# A nanobody at the surface of phosphate propanoyltransferase

Our starting design is a nanobody that sits against a phosphate propanoyltransferase from the Parcubacteria group, using all three CDR loops and part of its framework. Predicted structures underlie every outcome here, so both the poses and the results are computed rather than measured.

Target: MSKIIIEISARHAHLSKADFEAVFGKGAELTMLRRLSQPHSYAANEVVDLKTSKDELKNVRILGPLKDRTQVEISKTDSYYLGIPALTRESGNLDGTPGLTIIGPKGEVKIRSGVILAHRHIHASPADAKKYKVKRGQLVSVKFHGPRGVKFYNVLVRVDKKFSWRMQIDTDEANAAGIDEEHNVGEVIVA

Starting nanobody: EVQLVESGGGLVQAGGSLRLSCAASGFRFSIKDMYWYRQAPGKEREWVAAILPDGRTYYADSVKGRFTISRDNSKNTVYLQMNSLKPEDTAVYYCNVHRGYLHGDGYSYWGQGTQVTVSS

Predicted complex (target, then binder):
Amino acid sequence: MSKIIIEISARHAHLSKADFEAVFGKGAELTMLRRLSQPHSYAANEVVDLKTSKDELKNVRILGPLKDRTQVEISKTDSYYLGIPALTRESGNLDGTPGLTIIGPKGEVKIRSGVILAHRHIHASPADAKKYKVKRGQLVSVKFHGPRGVKFYNVLVRVDKKFSWRMQIDTDEANAAGIDEEHNVGEVIVA
Amino acid sequence: EVQLVESGGGLVQAGGSLRLSCAASGFRFSIKDMYWYRQAPGKEREWVAAILPDGRTYYADSVKGRFTISRDNSKNTVYLQMNSLKPEDTAVYYCNVHRGYLHGDGYSYWGQGTQVTVSS
């Protein structure tokens, strides 16, 4: 039975270079606030606001490095607040998703798609996948013990050489399960 | 309260070695990623190394092959063994842990830092 650290992935944005420059100015560069558990990525010092016709979420963290396509990850709770539909998608699967307006200090950009609820997932390296006997695209369960403990079904396994062994969930999922920074170890159950 | 106390810095000649320590308290050390950063005068703080609870390590390209991060969960301590030191390694070295959400609300905690000076 394999253990995994469960991380709480609060709302954030990945920006394309074009969208980043539209909201921060031509030639602007992301600056690193801190590294993340996935060694290829970092939390940037830069933040944006997310605006819809209904409402606005302020100071949303940008993750670096910049990406080919802008992707905004929110919770279901955020989708109610913003008044937009919330589609569960794996990262990069953005066609047909809603858009919104992204606001930075030097301008704003309206994206036509790219807002998702991130499908709860496990990051695995190829070595992790071999060690823990999971495969890219497999759906597994993860059990969390505790006073509000749950079994998460439909946890998507993502495999890439740059990943470290972690599960990521959103804030709604964490609150439902009572997961926090002191109580965040789950058990992976492979059918 | 989270506390991080770095030690082991000092003056060393180029090519020399130092071992930094960071004593941690106020959080569940055994399940947290631990990081070393450094900041040279007039420069932005930069990431140096990371160690995950399972012992996996990652390094910035500028230190790869020369520095080794390790941890002792029984002592709540993280280490940075620095070999083949160069003048450009001169900086204040900081131990770091993050609490709270992965990329949203939460706090990064930093020690007071320990000075490393590499003379040519």

Numbering is sequential along each chain, with no antibody scheme. CDR3 lies along the target's E7 to H12 stretch, while binder Y35, Y37 and W47 cover the target's M32 to R35. Salt bridges join binder D33, R56 and R99 to target R166, D128 and the E181/E182 pair, respectively.

Each mutant is built on, and compared with, the best design so far, called the template. Edits always refer to the nanobody.

## The salt bridges

R56S + R99E comes out far behind in the prediction. No reliable pose emerges, so the new contacts are unknown. Serine gives up the charge that paired with target D128, and glutamate brings a negative charge to a position facing target E181 and E182. Either could be costly.

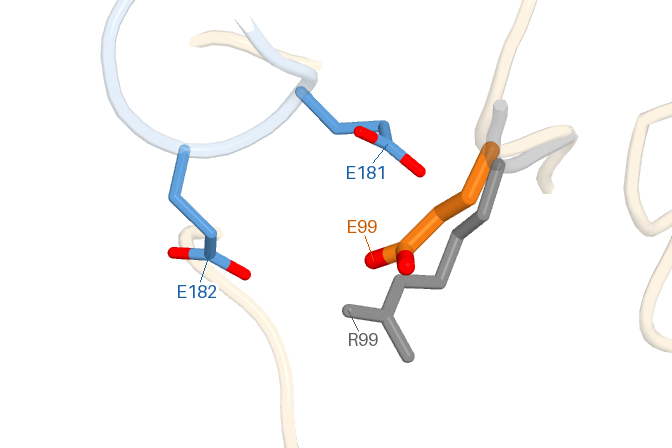
R99E near target E181 and E182, with the old side chain in gray, the new one in orange and target residues in blue. Throughout, dashed lines are the polar contacts of just the one model drawn; the description keeps to bonds found in a majority of the models.

D33S + R56H is expected to reduce affinity sharply, and it too leaves the pose uncertain. Binder D33 sits close to the like charge of target E7 but pairs with target R166. Serine gives up that pairing, and a mostly neutral histidine is probably a poor partner for target D128.

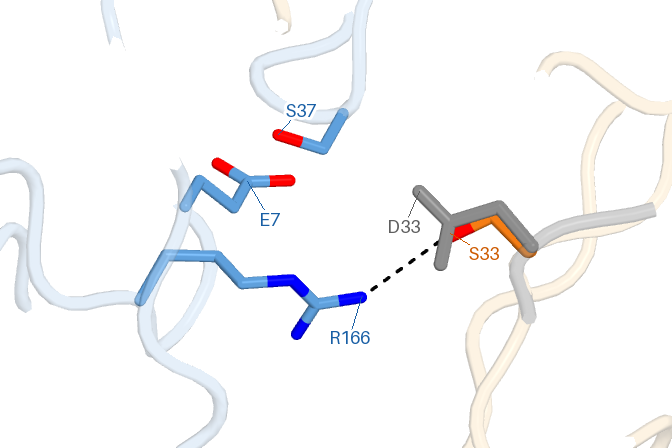
D33S with target E7, S37 and R166.

## CDR3 and the neighboring contacts

R56K + H103Y finishes about level with the template in the prediction. Lysine preserves the bridge to target D128. Tyrosine loses histidine's hydrogen bond to target S9, but keeps its packing on target S9, H12 and L63 and extends to L36 and R61. The broader contact may just offset the lost bond. The starting design remains the template.

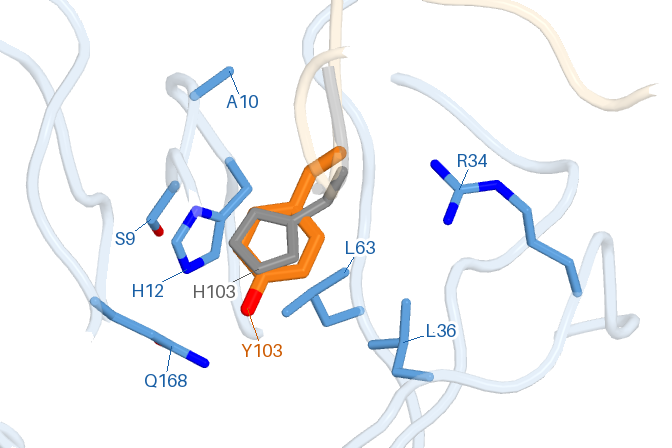
H103Y among target S9, H12, L36 and L63.

Y101R + H103Y is favored by the calculation and becomes the template. Binder Y103 makes the same broad contact as before. R101 still lies against target I8 and T171, trading tyrosine's contact with A10 for a hydrogen bond to N175. Alongside, binder L102 gains a backbone bond to target A10 and loses one to R34. Since H103Y brought no gain in its earlier pairing, arginine is the likelier contributor, though neither edit is tested alone.

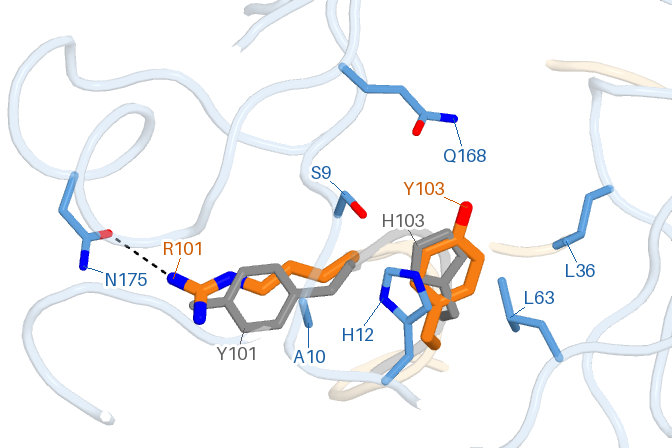
Y101R + H103Y with target S9, H12, L36, L63 and N175.

The calculation disfavors R56M + Y58N. Methionine touches target S164, as arginine does in this template, but has no charge to offer D128. Asparagine still meets target P39, with less surface than a ring provides. Both changes plausibly weaken the CDR2 contact.

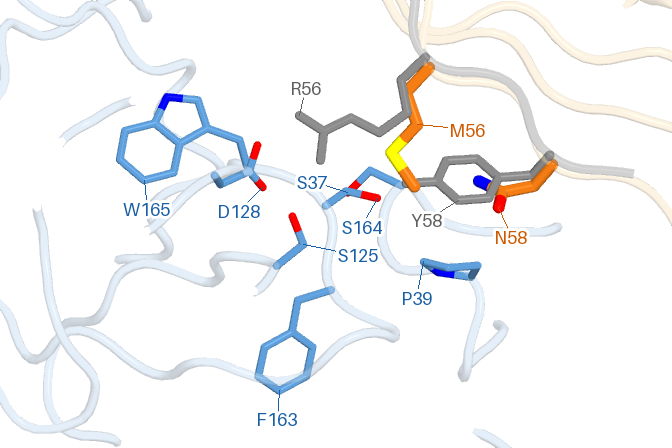
R56M + Y58N with target P39, D128 and S164.

Y35F + H98Y is expected to enhance affinity, and both edits carry forward into the template. Binder F35 lies on target R35 just as tyrosine did. Y98 stays against target R34 but loses histidine's hydrogen bond to it. Aromatic faces generally suit arginine side chains, although the contacts show no new interaction to account for the gain.

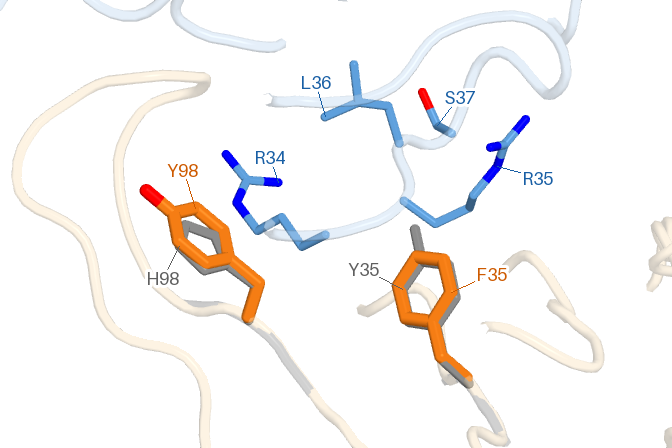
Y35F + H98Y beside target R34 and R35.

With D33N + R101P, the design falls far behind in the prediction. Binder N33 loses the bridge to target R166 and only grazes R35, L36 and S37. Proline keeps target I8 but loses T171, and it restricts the CDR3 backbone. Binder K32 picks up a salt bridge to target E181, while binder I31 and P53 lose their packing, suggesting a wider disturbance.

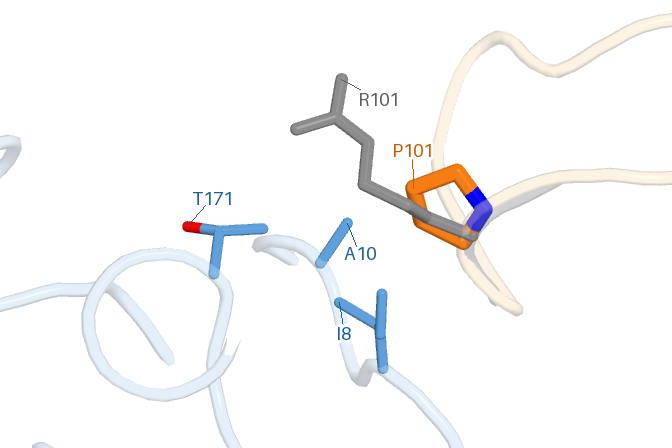
R101P with target I8, A10 and T171.

Y98F + R101L is predicted to reduce affinity. Phenylalanine keeps the contact with target R34, so the missing hydroxyl has no visible cost. Leucine touches target I8 and A10 instead of I8 and T171, and neighboring binder L102 loses its packing on I8. The shorter side chain may hold this loop less well.

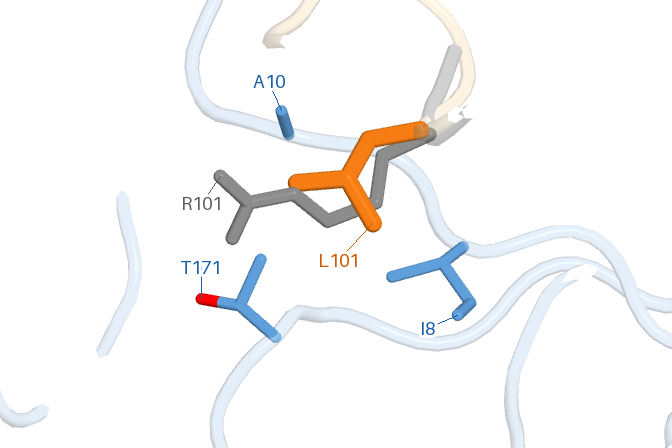
R101L with target I8, A10 and T171.

I31Y + Y58L comes out behind in the prediction. The larger binder Y31 rests on target V185, leaving isoleucine's partner, E182. Leucine still meets target P39, but binder R56 loses touch with target S164. As with asparagine at 58, the missing ring may matter, since aromatic faces pack well on proline.

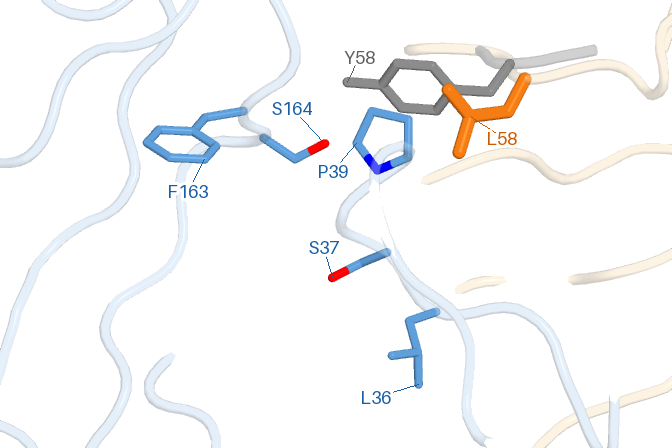
Y58L with target S37, P39 and S164.

Y98W + L102F is disfavored by the calculation. Tryptophan stays on target R34, but the arrangement around position 102 changes. Leucine packed on target E7 and I8 and made backbone-to-backbone hydrogen bonds with I8 and A10. Phenylalanine loses these and lies against target A10 and T171, while binder R101 loses its packing. The ring is probably too bulky for leucine's spot.

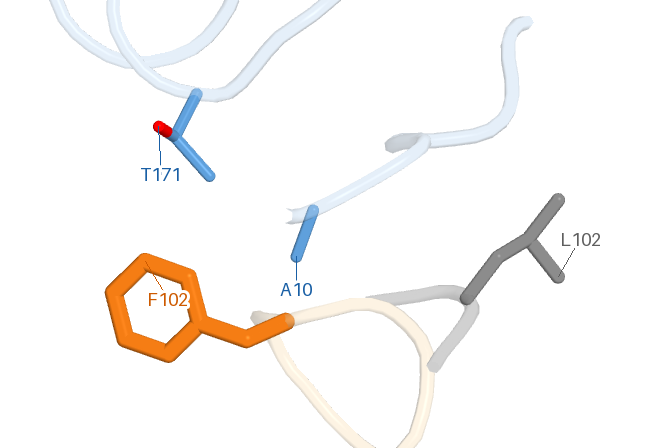
L102F with target A10 and T171, the old binder laid onto the new pose.

L102M + G104S leaves predicted affinity about unchanged, so the template stays. Flexible methionine keeps leucine's packing and backbone bonds and adds target S9. Serine, like glycine, hardly reaches target A10. Preserving the backbone pairing may be why these edits are tolerated.

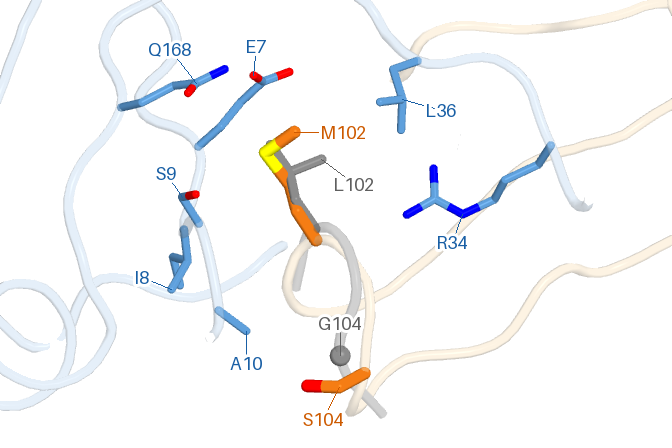
L102M + G104S along target E7, I8, S9 and A10.

## CDR1 and the CDR3 tip

K32L + R101Q is expected to reduce affinity. Binder K32 only brushed target E181, and leucine makes no lasting contact. Glutamine keeps target I8 but loses T171, as proline and leucine did at 101, which suggests that arginine's reach is useful.

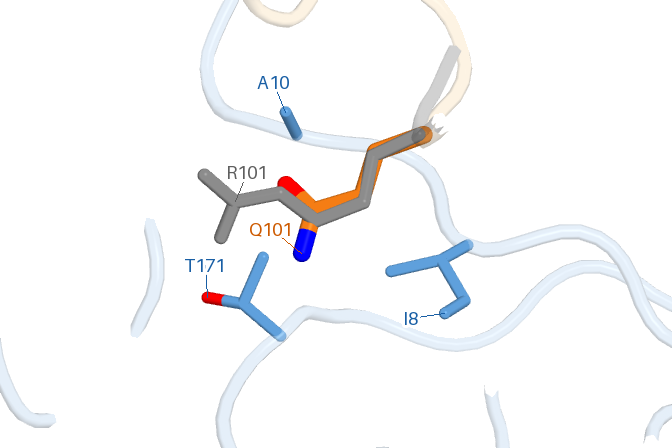
R101Q with target I8, A10 and T171.

R28T + L102N comes out ahead in the prediction and becomes the template. Arginine packed on target E182 and bonded to its backbone, whereas threonine hydrogen-bonds to E182 through both its own backbone and its side chain. N102 keeps the backbone pairing with target I8 and A10 and replaces leucine's packing with hydrogen bonds to target E7 and R34. An amide, both donor and acceptor, seems well suited to these oppositely charged neighbors, though the credit cannot be divided between the edits.

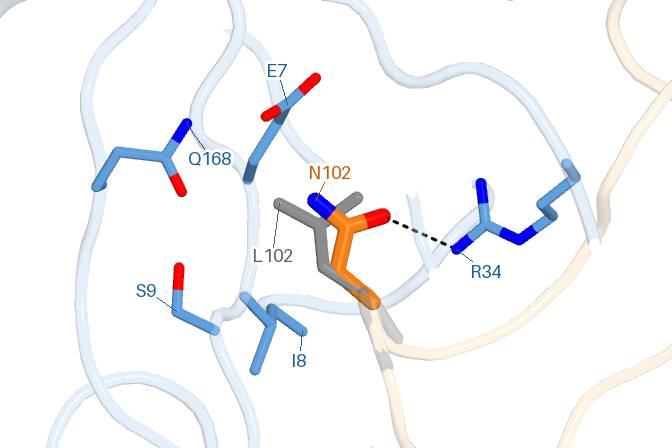
L102N with target E7, I8 and R34.

## CDR2 and the rim

The calculation has no real preference between R56K + R99Y and the template, which is kept. Lysine trades arginine's contacts with target D128 and S164 for a hydrogen bond to the F163 backbone. Tyrosine replaces the bridge to target E182 with a hydrogen bond and packing on E181 and E182. Apparently position 99 can do without a positive charge.

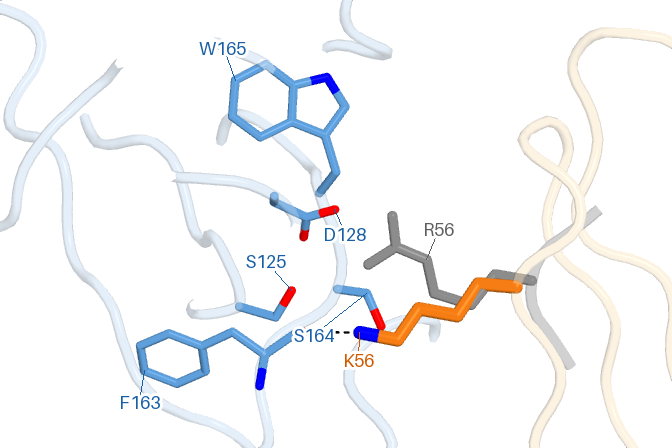
R56K with target D128, F163 and S164.

R56K + Y58F is also a draw in the prediction and is not carried forward. This time lysine bridges to target D128, while phenylalanine covers target P39 as tyrosine did. The hydroxyl at 58 looks dispensable.

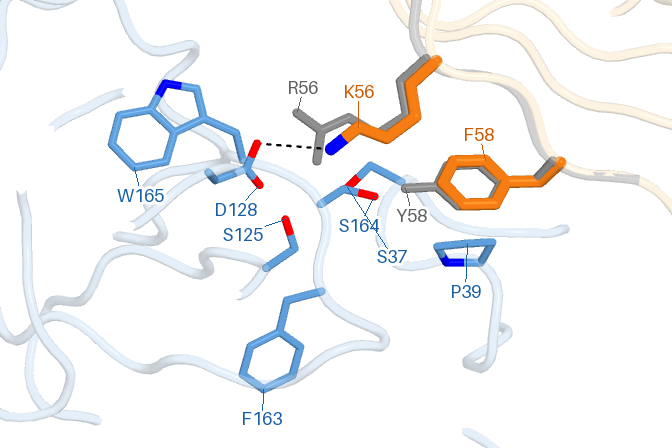
R56K + Y58F with target P39, D128 and S164.

T28G + L52F is strongly disfavored by the calculation. Glycine loses threonine's hydrogen bonds and scarcely meets target E182. Phenylalanine leaves leucine's place on target R166 for S37 and S164, and binder N102 loses its bond to target R34. A looser CDR1 and a crowded CDR2 could both contribute.

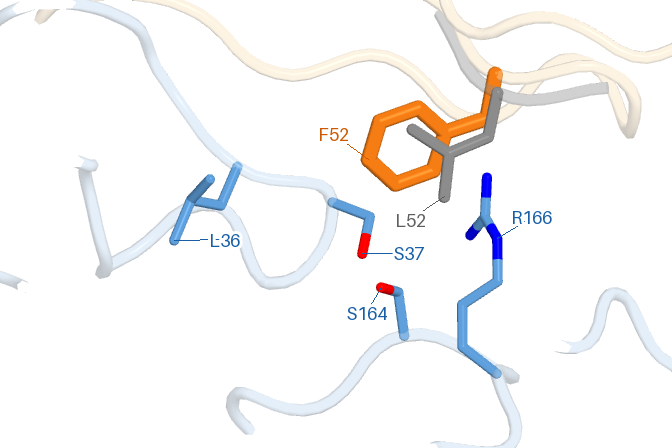
L52F with target S37, S164 and R166.

R56K + T57A is expected to make little difference to affinity, and the template holds. Lysine again bonds to the backbone of target F163 in place of D128. Position 57 has no stable target contact with either residue. Binder R101 loses its bond to target N175, so that bond seems not to be essential.

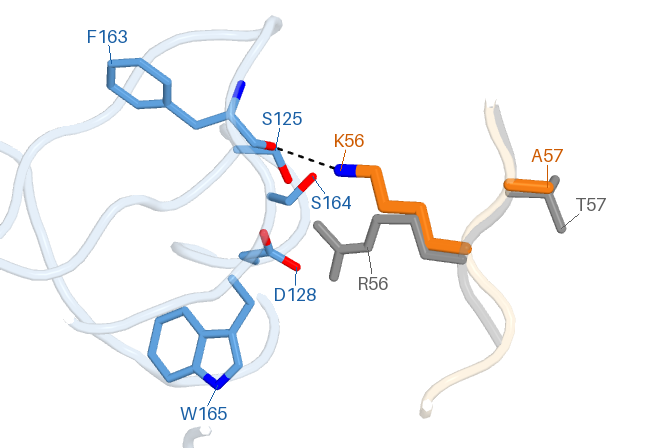
R56K + T57A, seen at position 56, with target D128, F163 and S164.

R56T + R101L trails the template in the prediction. Threonine makes no lasting contact where arginine reached target D128 and S164. Leucine touches target I8 and A10 but gives up T171 and N175. Both edits shorten a side chain and remove a charge, so either could be responsible.

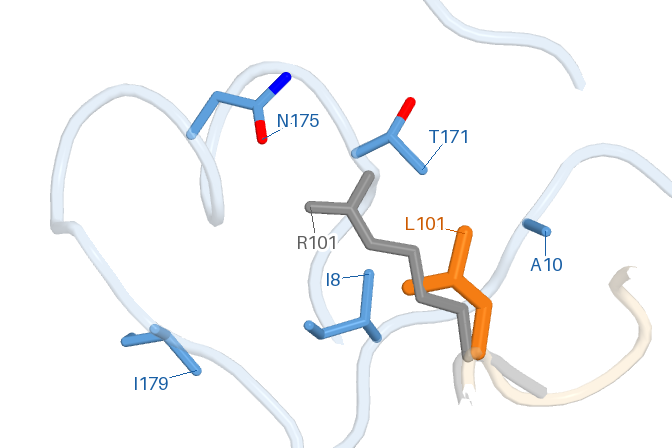
R101L with target I8, A10, T171 and N175.

## The whole interface

The best design carries R28T + Y35F + H98Y + Y101R + L102N + H103Y. It comes out far ahead of the start in the prediction, with a confidently modelled interface.

Final nanobody: EVQLVESGGGLVQAGGSLRLSCAASGFTFSIKDMFWYRQAPGKEREWVAAILPDGRTYYADSVKGRFTISRDNSKNTVYLQMNSLKPEDTAVYYCNVYRGRNYGDGYSYWGQGTQVTVSS

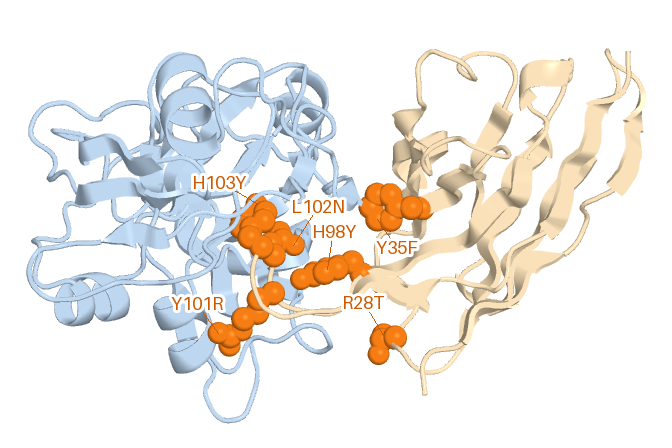
The final complex, with the target in pale blue, the binder in pale orange and side chains that differ from the start as orange spheres.

Because the edits came in pairs, preferences at single positions are inferences. The predictions favor a CDR3 backbone paired with target I8 and A10. Binder position 102 accepts leucine or methionine, and the best design uses asparagine to bond with target E7 and R34. Beside it, arginine at 101 reaches target T171, and tyrosine at 103 covers the patch around target H12 and L63.

Elsewhere they favor aromatic rings at binder 35, 98 and 58, against target R35, R34 and P39. They also favor aspartate at binder 33 and leucine at 52 facing target R166, arginine or lysine at 56 near target D128, and a hydrogen-bonding threonine at 28 beside target E182.

The changes to avoid, on these predictions, are removing the charge at binder 33 or 56, putting an acid at 99, shortening R101, dropping the ring at 58, using glycine at 28, and adding bulky rings at 31, 52 or 102.